Interviewer: The target is a CipC-like antibiotic response protein from Dikarya: MHHHNSEAAQAHDQVVNAPHKSHLSHELIAAAASYEAAKAYQNHVAKNGQPPSHEKAKELLAAFGGAFIDHMVETKGLDFIDKQKAKSEAKKHAEHAYENAPTEFREQYYAN

The starting binder is a nanobody: QVQLVESGGGLVQPGGSLRLSCAASGFTFRKAVMTWVRQAPGKGPEWIADIFPDPDFVRDDSTKGRFTISRDNAKNTLYLQMTSLKPEDTALYYCTAEEMIYSRDEPFKDYRGPGTQVTVSS

Here is the predicted structure of the unmutated complex.
């Protein structure tokens, strides 16, 4: 399958593959988290069913993004990252992509 | 070997309560997103609630407050407290786990239990 590369997918690759103590911007981490959240959300819903409301869907997206950020900060030793700022930015990106999802699936991969 | 084993189901009267358990082994439970799902015959899976790794718990309640998800990381066990049960709650209830690894090619691993039957007689 050909991947249609996007800034979010590239950000995700950069963050996941980054060496320990890499200098990663909040924007890069947030973009990566938004991509992961969309991917994890679709996998989760395909397996477990749709959440009961749009608000719960947004909460789930934010939770997946937050978990990614927590994990990357811990495992990559990103001591200077403001986790709350990164999570807030990732939440905004994920909510925006979610609000556009009924129109086009690919927009979650191009949101950024 | 990964295992998820649900228990606590059974036959219950409308208005009754049940507490379901999901015992987990073979993976890092505290780092997993745990979910309760139910499925009635002829229907697709219906998400009930999930709970995320510490400290960023996210709990959802598709039953408008009747069911409560919780976990005990020391015992590797997930719970679903069900109250005010209705005949419409009759289904197979199972837990799922998503072990968040975030590797290059596979960001997480997925596991599912066989489920426990809940039957609410009208």
């Amino acid at each position: 399958m050909h991947h249609h590369n996007s800034e979010a997918a590239q950000a995700h690759d950069q963050v996941v593959n980054a060496p320990h103590k890499s200098h990663l911007s909040h924007e890069l981490i947030a973009a990566a988290a938004s991509y992961e959240a969309a991917k994890a959300y679709q996998n989760h819903v395909a397996k477990n069913g749709q959440p009961p409301s749009h608000e719960k869907a947004k909460e789930l997206l934010a939770a997946f993004g937050g978990a990614f950020i927590d994990h990357m900060v811990e495992t990559k030793g990103l001591d200077f990252i403001d986790k709350q700022k990164a999570k807030s930015e990732a939440k905004k990106h994920a909510e925006h992509a979610y609000e556009n999802a009924p129109t086009e699936f690919r927009e979650q991969y191009y949101a950024n | 070997q990964v295992q998820l084993v649900e228990s606590g189901g059974g036959l219950v009267q409308p208005g009754g309560s049940l507490r379901l358990s999901c015992a987990a082994s073979g993976f890092t439970f505290r780092k997993a997103v745990m979910t309760w799902v139910r499925q009635a015959p002829g229907k697709g899976p219906e998400w009930i609630a999930d709970i995320f790794p510490d400290p960023d718990f996210v709990r959802d309640d598709s039953t408008k407050g009747r069911f409560t998800i919780s976990r005990d990381n020391a015992k590797n066990t997930l719970y679903l407290q069900m109250t005010s049960l209705k005949p419409e709650d009759t289904a197979l209830y199972y837990c799922t786990a998503e072990e968040m690894i975030y590797s290059r090619d596979e960001p997480f691993k997925d596991y599912r239990g066989p489920g426990t039957q809940v039957t609410v007689s009208s």

Where do they meet?

Designer: On a mostly helical surface. The target offers a polar cluster of Asn43, His44, Lys47 and Asn48, a hydrophobic patch of Leu60, Ala63 and Phe64, and a further stretch around Phe68 and His71. Numbering is sequential along each chain and follows no antibody scheme. All structures and binding effects here are model predictions, and experiments might show something different.

Interviewer: Each trial is compared with the best binder so far, the parent sequence. What happens with phenylalanine 52 to histidine, in CDR2?

Designer: Phe52 rests against the target's Leu60, Ala63 and Phe64. The substitution comes out far behind in the prediction, with no reliable pose. A polar ring probably suits that hydrophobic patch poorly.

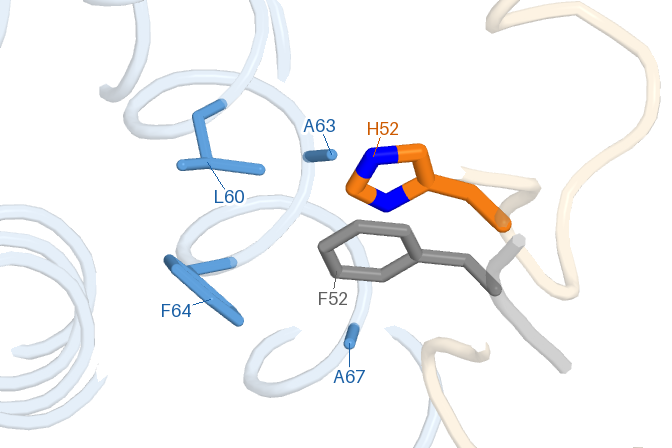
Phenylalanine 52 to histidine, with the old side chain gray, the new one orange, and target Leu60, Ala63, Phe64 and Ala67 blue. Throughout, dashed lines are the polar contacts of just the one model drawn; some don't hold up in repeat predictions, and the text doesn't count them.

Interviewer: And phenylalanine 52 to tryptophan, on the same patch?

Designer: That also lands far behind, and the binder cannot be placed with confidence. Tryptophan is largely hydrophobic, so its bulk may be the difficulty.

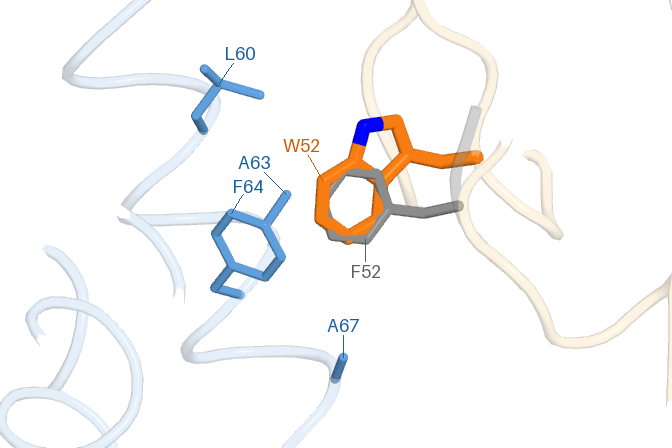
Phenylalanine 52 to tryptophan, with target Leu60, Ala63, Phe64 and Ala67.

Interviewer: What about aspartate 56 to glutamate?

Designer: This CDR2 residue has no lasting contact with the target. The variant comes out about level, so the parent sequence stays. Glutamate keeps the charge and finds no partner either.

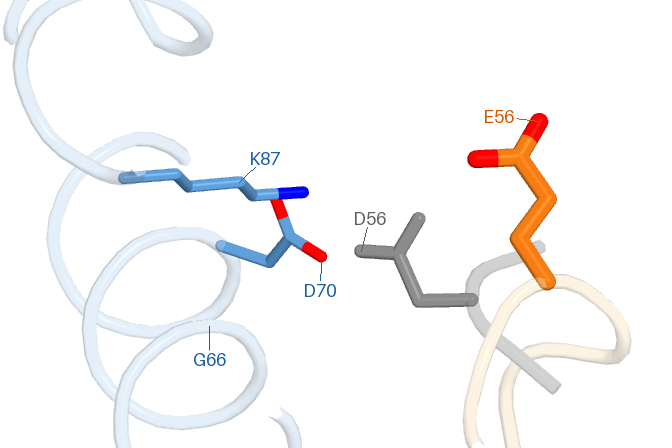
Aspartate 56 to glutamate, with target Gly66, Asp70 and Lys87.

Interviewer: And aspartate 50 to glutamate?

Designer: Asp50, also in CDR2, hydrogen-bonds to the target's His44. The prediction puts glutamate far behind and gives no dependable pose. Since the charge is unchanged, the extra methylene probably misplaces the carboxylate or crowds the site.

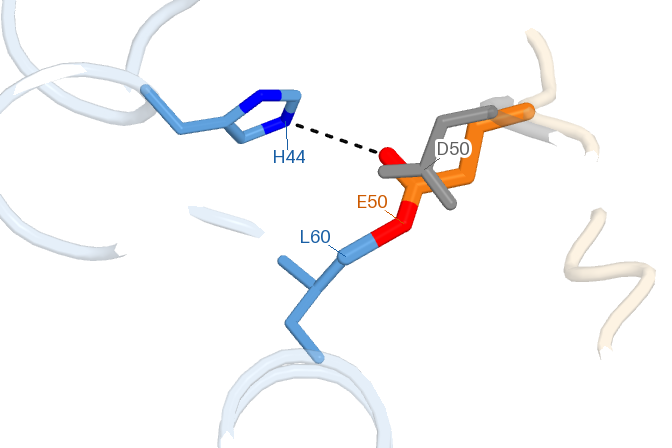
Aspartate 50 to glutamate, with target His44 and Leu60.

Interviewer: How does phenylalanine 52 to tyrosine fare?

Designer: This adds a hydroxyl to the ring lying on the target's hydrophobic patch. It comes out far behind, without a trustworthy pose. The hydroxyl may lack room or a hydrogen-bond partner.

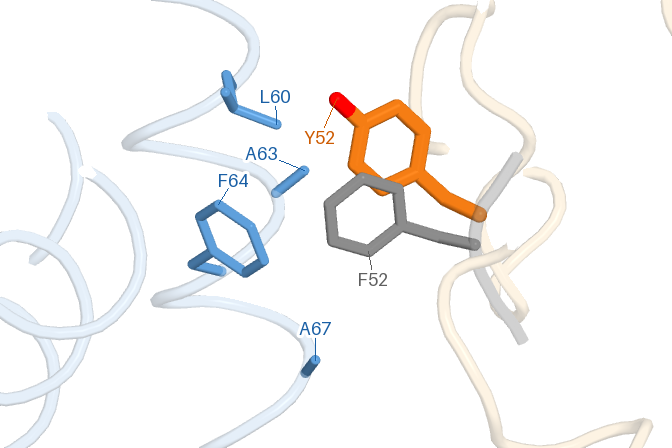
Phenylalanine 52 to tyrosine, with target Leu60, Ala63, Phe64 and Ala67.

Interviewer: And phenylalanine 52 to leucine, removing that ring?

Designer: Leucine comes out behind in the prediction. Of the target's Leu60, Ala63 and Phe64, it reaches only Ala63. Binder Val33 settles against target Phe64, but binder Asp50 loses its bond to His44. Leucine seems suitably hydrophobic but too small to cover the patch.

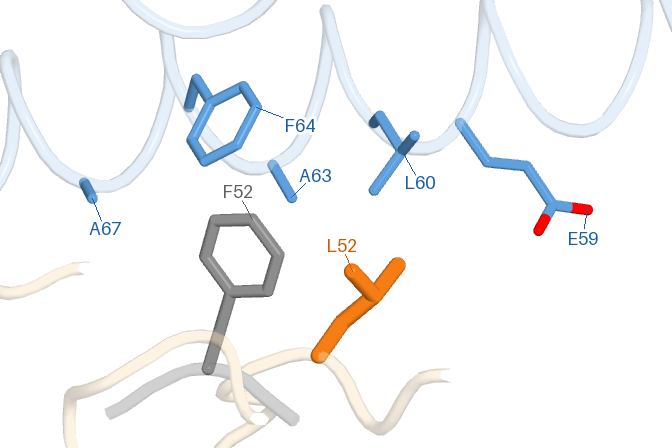
Phenylalanine 52 to leucine, with target Glu59, Leu60, Ala63, Phe64 and Ala67.

Interviewer: In CDR3, what does isoleucine 101 to tyrosine do?

Designer: Ile101 has no consistent target partner. The substitution falls behind. Tyrosine makes no steady contact either, while binder Glu98 gains a hydrogen bond to target Asn43. The contacts don't explain this result.

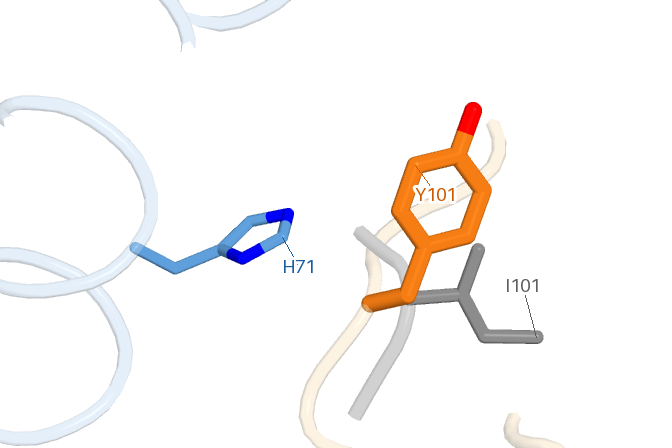
Isoleucine 101 to tyrosine, with target His71.

Interviewer: And valine 33 to phenylalanine, in CDR1?

Designer: Val33 only grazes the target's Phe64. The trial ends roughly level, and valine stays. The new ring meets target Ala63, Phe64 and Ala67, and binder Met100 reaches Glu36. However, the binder's Phe52 loses Phe64, its Asp50 loses the His44 bond, and its Asp60 nears the like-charged Glu59. Gains and losses plausibly cancel.

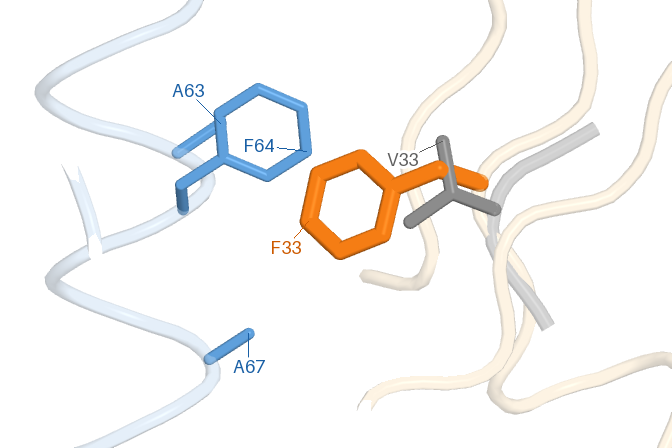
Valine 33 to phenylalanine, with target Ala63, Phe64 and Ala67.

Interviewer: What about aspartate 110 to glutamate?

Designer: Asp110, in CDR3, hydrogen-bonds to target Asn43 and forms a salt bridge with target Lys47. Glutamate comes out behind. It still leans on Lys47 but loses both polar interactions, although binder Val33 gains contact with Phe64. Those interactions apparently depend on aspartate's shorter reach.

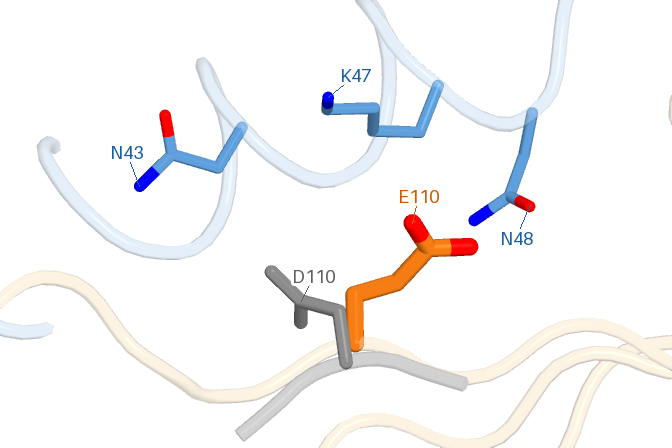
Aspartate 110 to glutamate, with target Asn43, Lys47 and Asn48.

Interviewer: And tyrosine 102 to methionine?

Designer: This CDR3 tyrosine lies against target Glu36, Phe68, His71 and Met72, and hydrogen-bonds to the Phe68 backbone. The prediction is about even, so tyrosine remains. Methionine gives up that bond and His71 but adds target Val16 and Ala32. Elsewhere, binder Arg30 forms a salt bridge with Glu74, binder Val33 and Glu98 meet Phe64, and binder Thr96 loses its packing against Asn48. The new contacts may offset the lost ones.

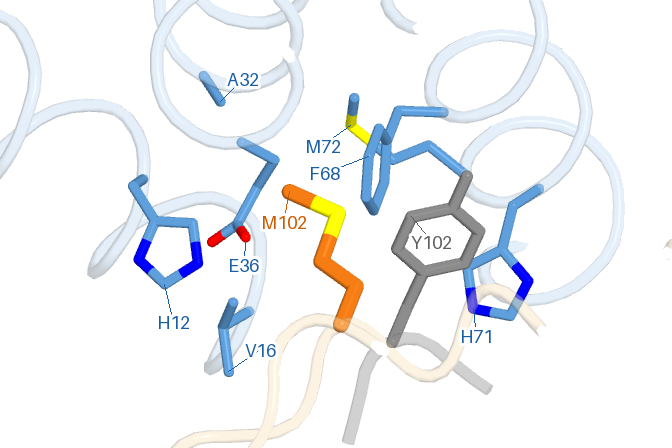
Tyrosine 102 to methionine, with target residues including Val16, Ala32, Glu36, Phe68 and Met72.

Interviewer: How about aspartate 110 to proline?

Designer: This replaces the carboxylate that holds target Asn43 and Lys47. It comes out behind, and its pose is uncertain. Proline can make neither polar interaction and may also distort the loop.

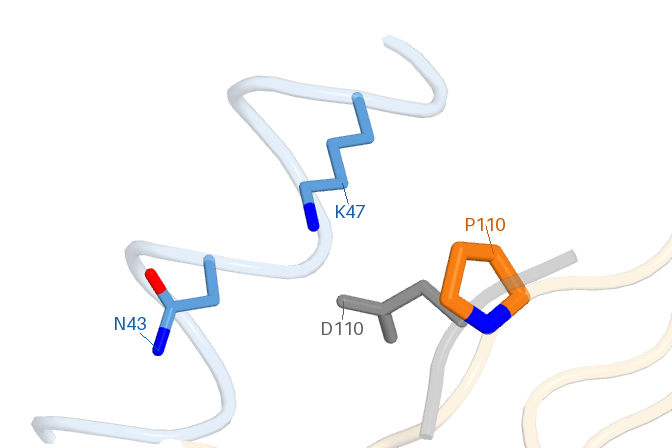
Aspartate 110 to proline, with target Asn43 and Lys47.

Interviewer: And methionine 100 to proline?

Designer: Met100, in CDR3, touches the target's Phe64. Proline comes out ahead in the prediction and joins the parent sequence. It sits against target His71 instead, and its ring may hold the loop in a suitable shape.

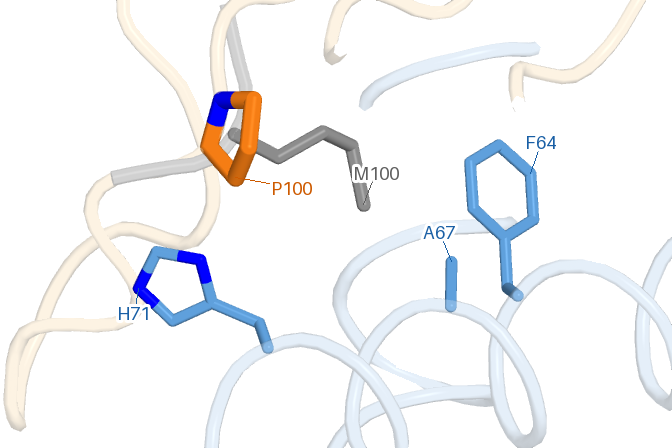
Methionine 100 to proline, with target Phe64, Ala67 and His71.

Interviewer: On that parent sequence, what does phenylalanine 52 to tryptophan do?

Designer: Phe52 still covers target Leu60, Ala63 and Phe64. Tryptophan again finishes far behind, with no reliable placement. The change in CDR3 seems to have made no room for it.

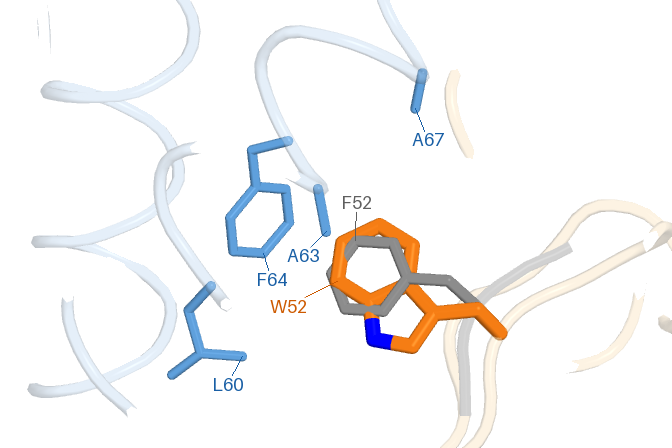
Phenylalanine 52 to tryptophan, with target Leu60, Ala63, Phe64 and Ala67.

Interviewer: What about aspartate 54 to lysine?

Designer: Asp54, in CDR2, just brushes the target's Asp70. The prediction puts lysine ahead, and it is carried forward. Contact remains marginal, so the likely benefit is electrostatic, with a positive charge replacing a negative one near an acidic residue.

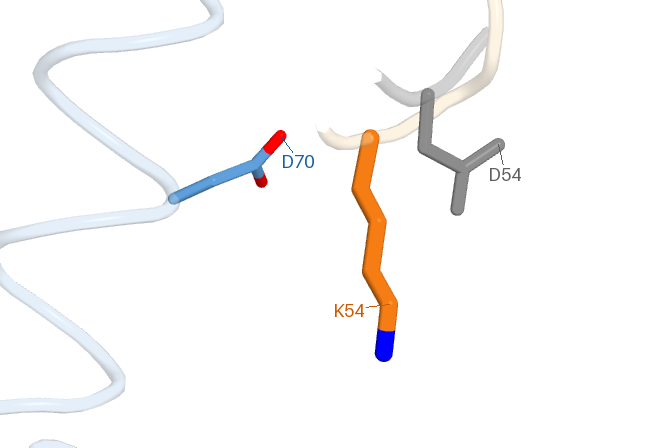
Aspartate 54 to lysine, with target Asp70.

Interviewer: And threonine 96 to phenylalanine?

Designer: Thr96, at the base of CDR3, nestles against target Asn48 and hydrogen-bonds to it. This variant comes out behind. The ring touches target Lys47 and Asn48 without that bond, and binder Trp47 loses contact with Gly49. Added packing apparently cannot replace the hydroxyl.

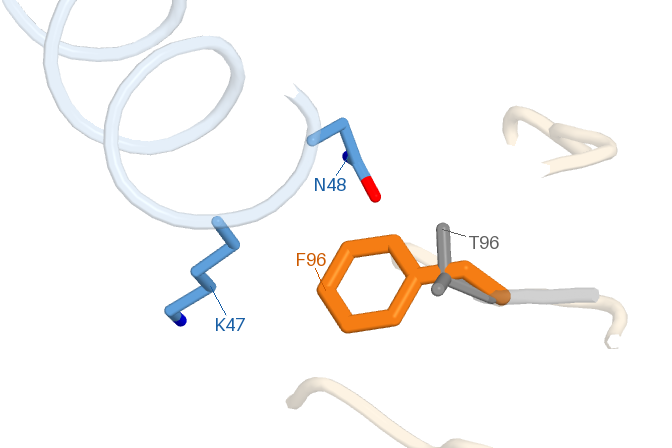
Threonine 96 to phenylalanine, with target Lys47 and Asn48.

Interviewer: How does threonine 35 to asparagine fare?

Designer: Thr35, in CDR1, contacts target His44 and Asn48. Asparagine falls behind in the prediction and keeps only Asn48. Binder Asp50 trades its His44 bond for a salt bridge with target Lys56, which binder Trp47 also meets, and binder Thr96 no longer packs against Asn48. The substitution seems to unsettle the fit around the polar cluster.

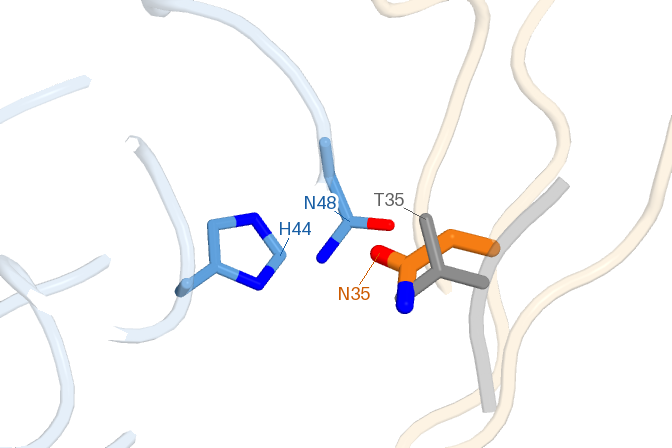
Threonine 35 to asparagine, with target His44 and Asn48.

Interviewer: And threonine 96 to valine?

Designer: That swaps the hydroxyl bonded to target Asn48 for a methyl. It comes out behind. Valine still touches Asn48, but binder Thr35 no longer does, while binder Val58 reaches Glu59. Because valine is close to threonine in shape, the missing hydrogen bond is the likely cause, as with phenylalanine.

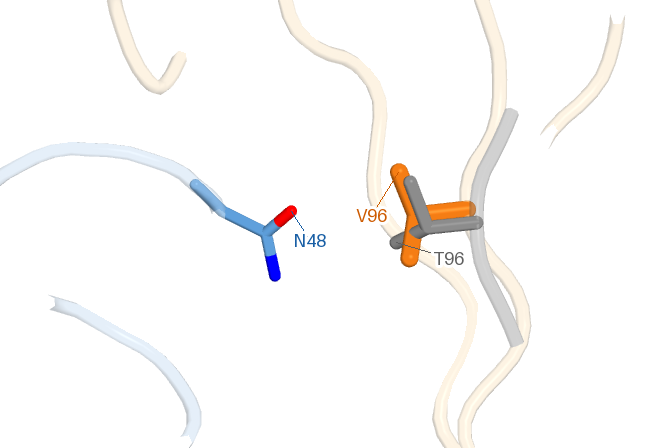
Threonine 96 to valine, with target Asn48.

Interviewer: What about proline 55 to glycine?

Designer: Pro55, in CDR2, makes no sustained target contact. Glycine comes out ahead and is kept. It has no partner either, but binder Trp47 and Asp50 now meet target Leu60, and binder Val58 meets target Glu59, while Trp47 leaves target Gly49. A more flexible loop may let these residues settle onto the helix.

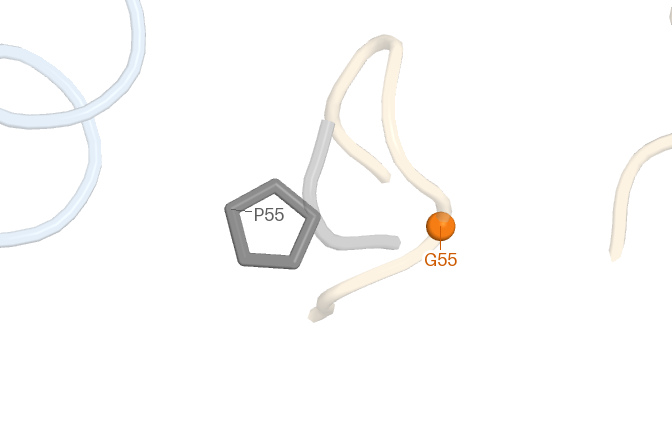
Proline 55 to glycine, with the old binder laid onto the new pose and no target residue close enough to draw.

Interviewer: Which design ranks best overall?

Designer: The one combining methionine 100 to proline, aspartate 54 to lysine and proline 55 to glycine. It comes out far ahead of the start, with a confidently predicted interface. Its sequence is: QVQLVESGGGLVQPGGSLRLSCAASGFTFRKAVMTWVRQAPGKGPEWIADIFPKGDFVRDDSTKGRFTISRDNAKNTLYLQMTSLKPEDTALYYCTAEEPIYSRDEPFKDYRGPGTQVTVSS

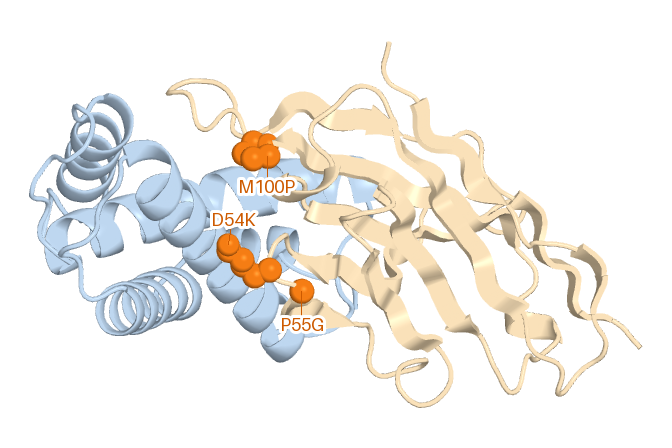
The final complex, with the target pale blue, the binder pale orange and the side chains that differ from the start as orange spheres.

Interviewer: So what does this target want from a binder?

Designer: The predictions favor phenylalanine at binder position 52, covering the target's Leu60, Ala63, Phe64 and Ala67. At the polar cluster they favor short, precisely placed binder side chains: Asp50 for His44, Asp110 for Asn43 and Lys47, and Thr35 and Thr96 for Asn48. Binder position 102 accepts tyrosine or methionine against the target's Phe68 and Met72.

Around that core, they favor proline at 100 beside target His71, lysine at 54 near target Asp70, and flexible glycine at 55. They argue against a larger, smaller or more polar residue at 52, lengthening Asp50 or Asp110, placing proline at 110 or asparagine at 35, and removing the hydroxyl at 96.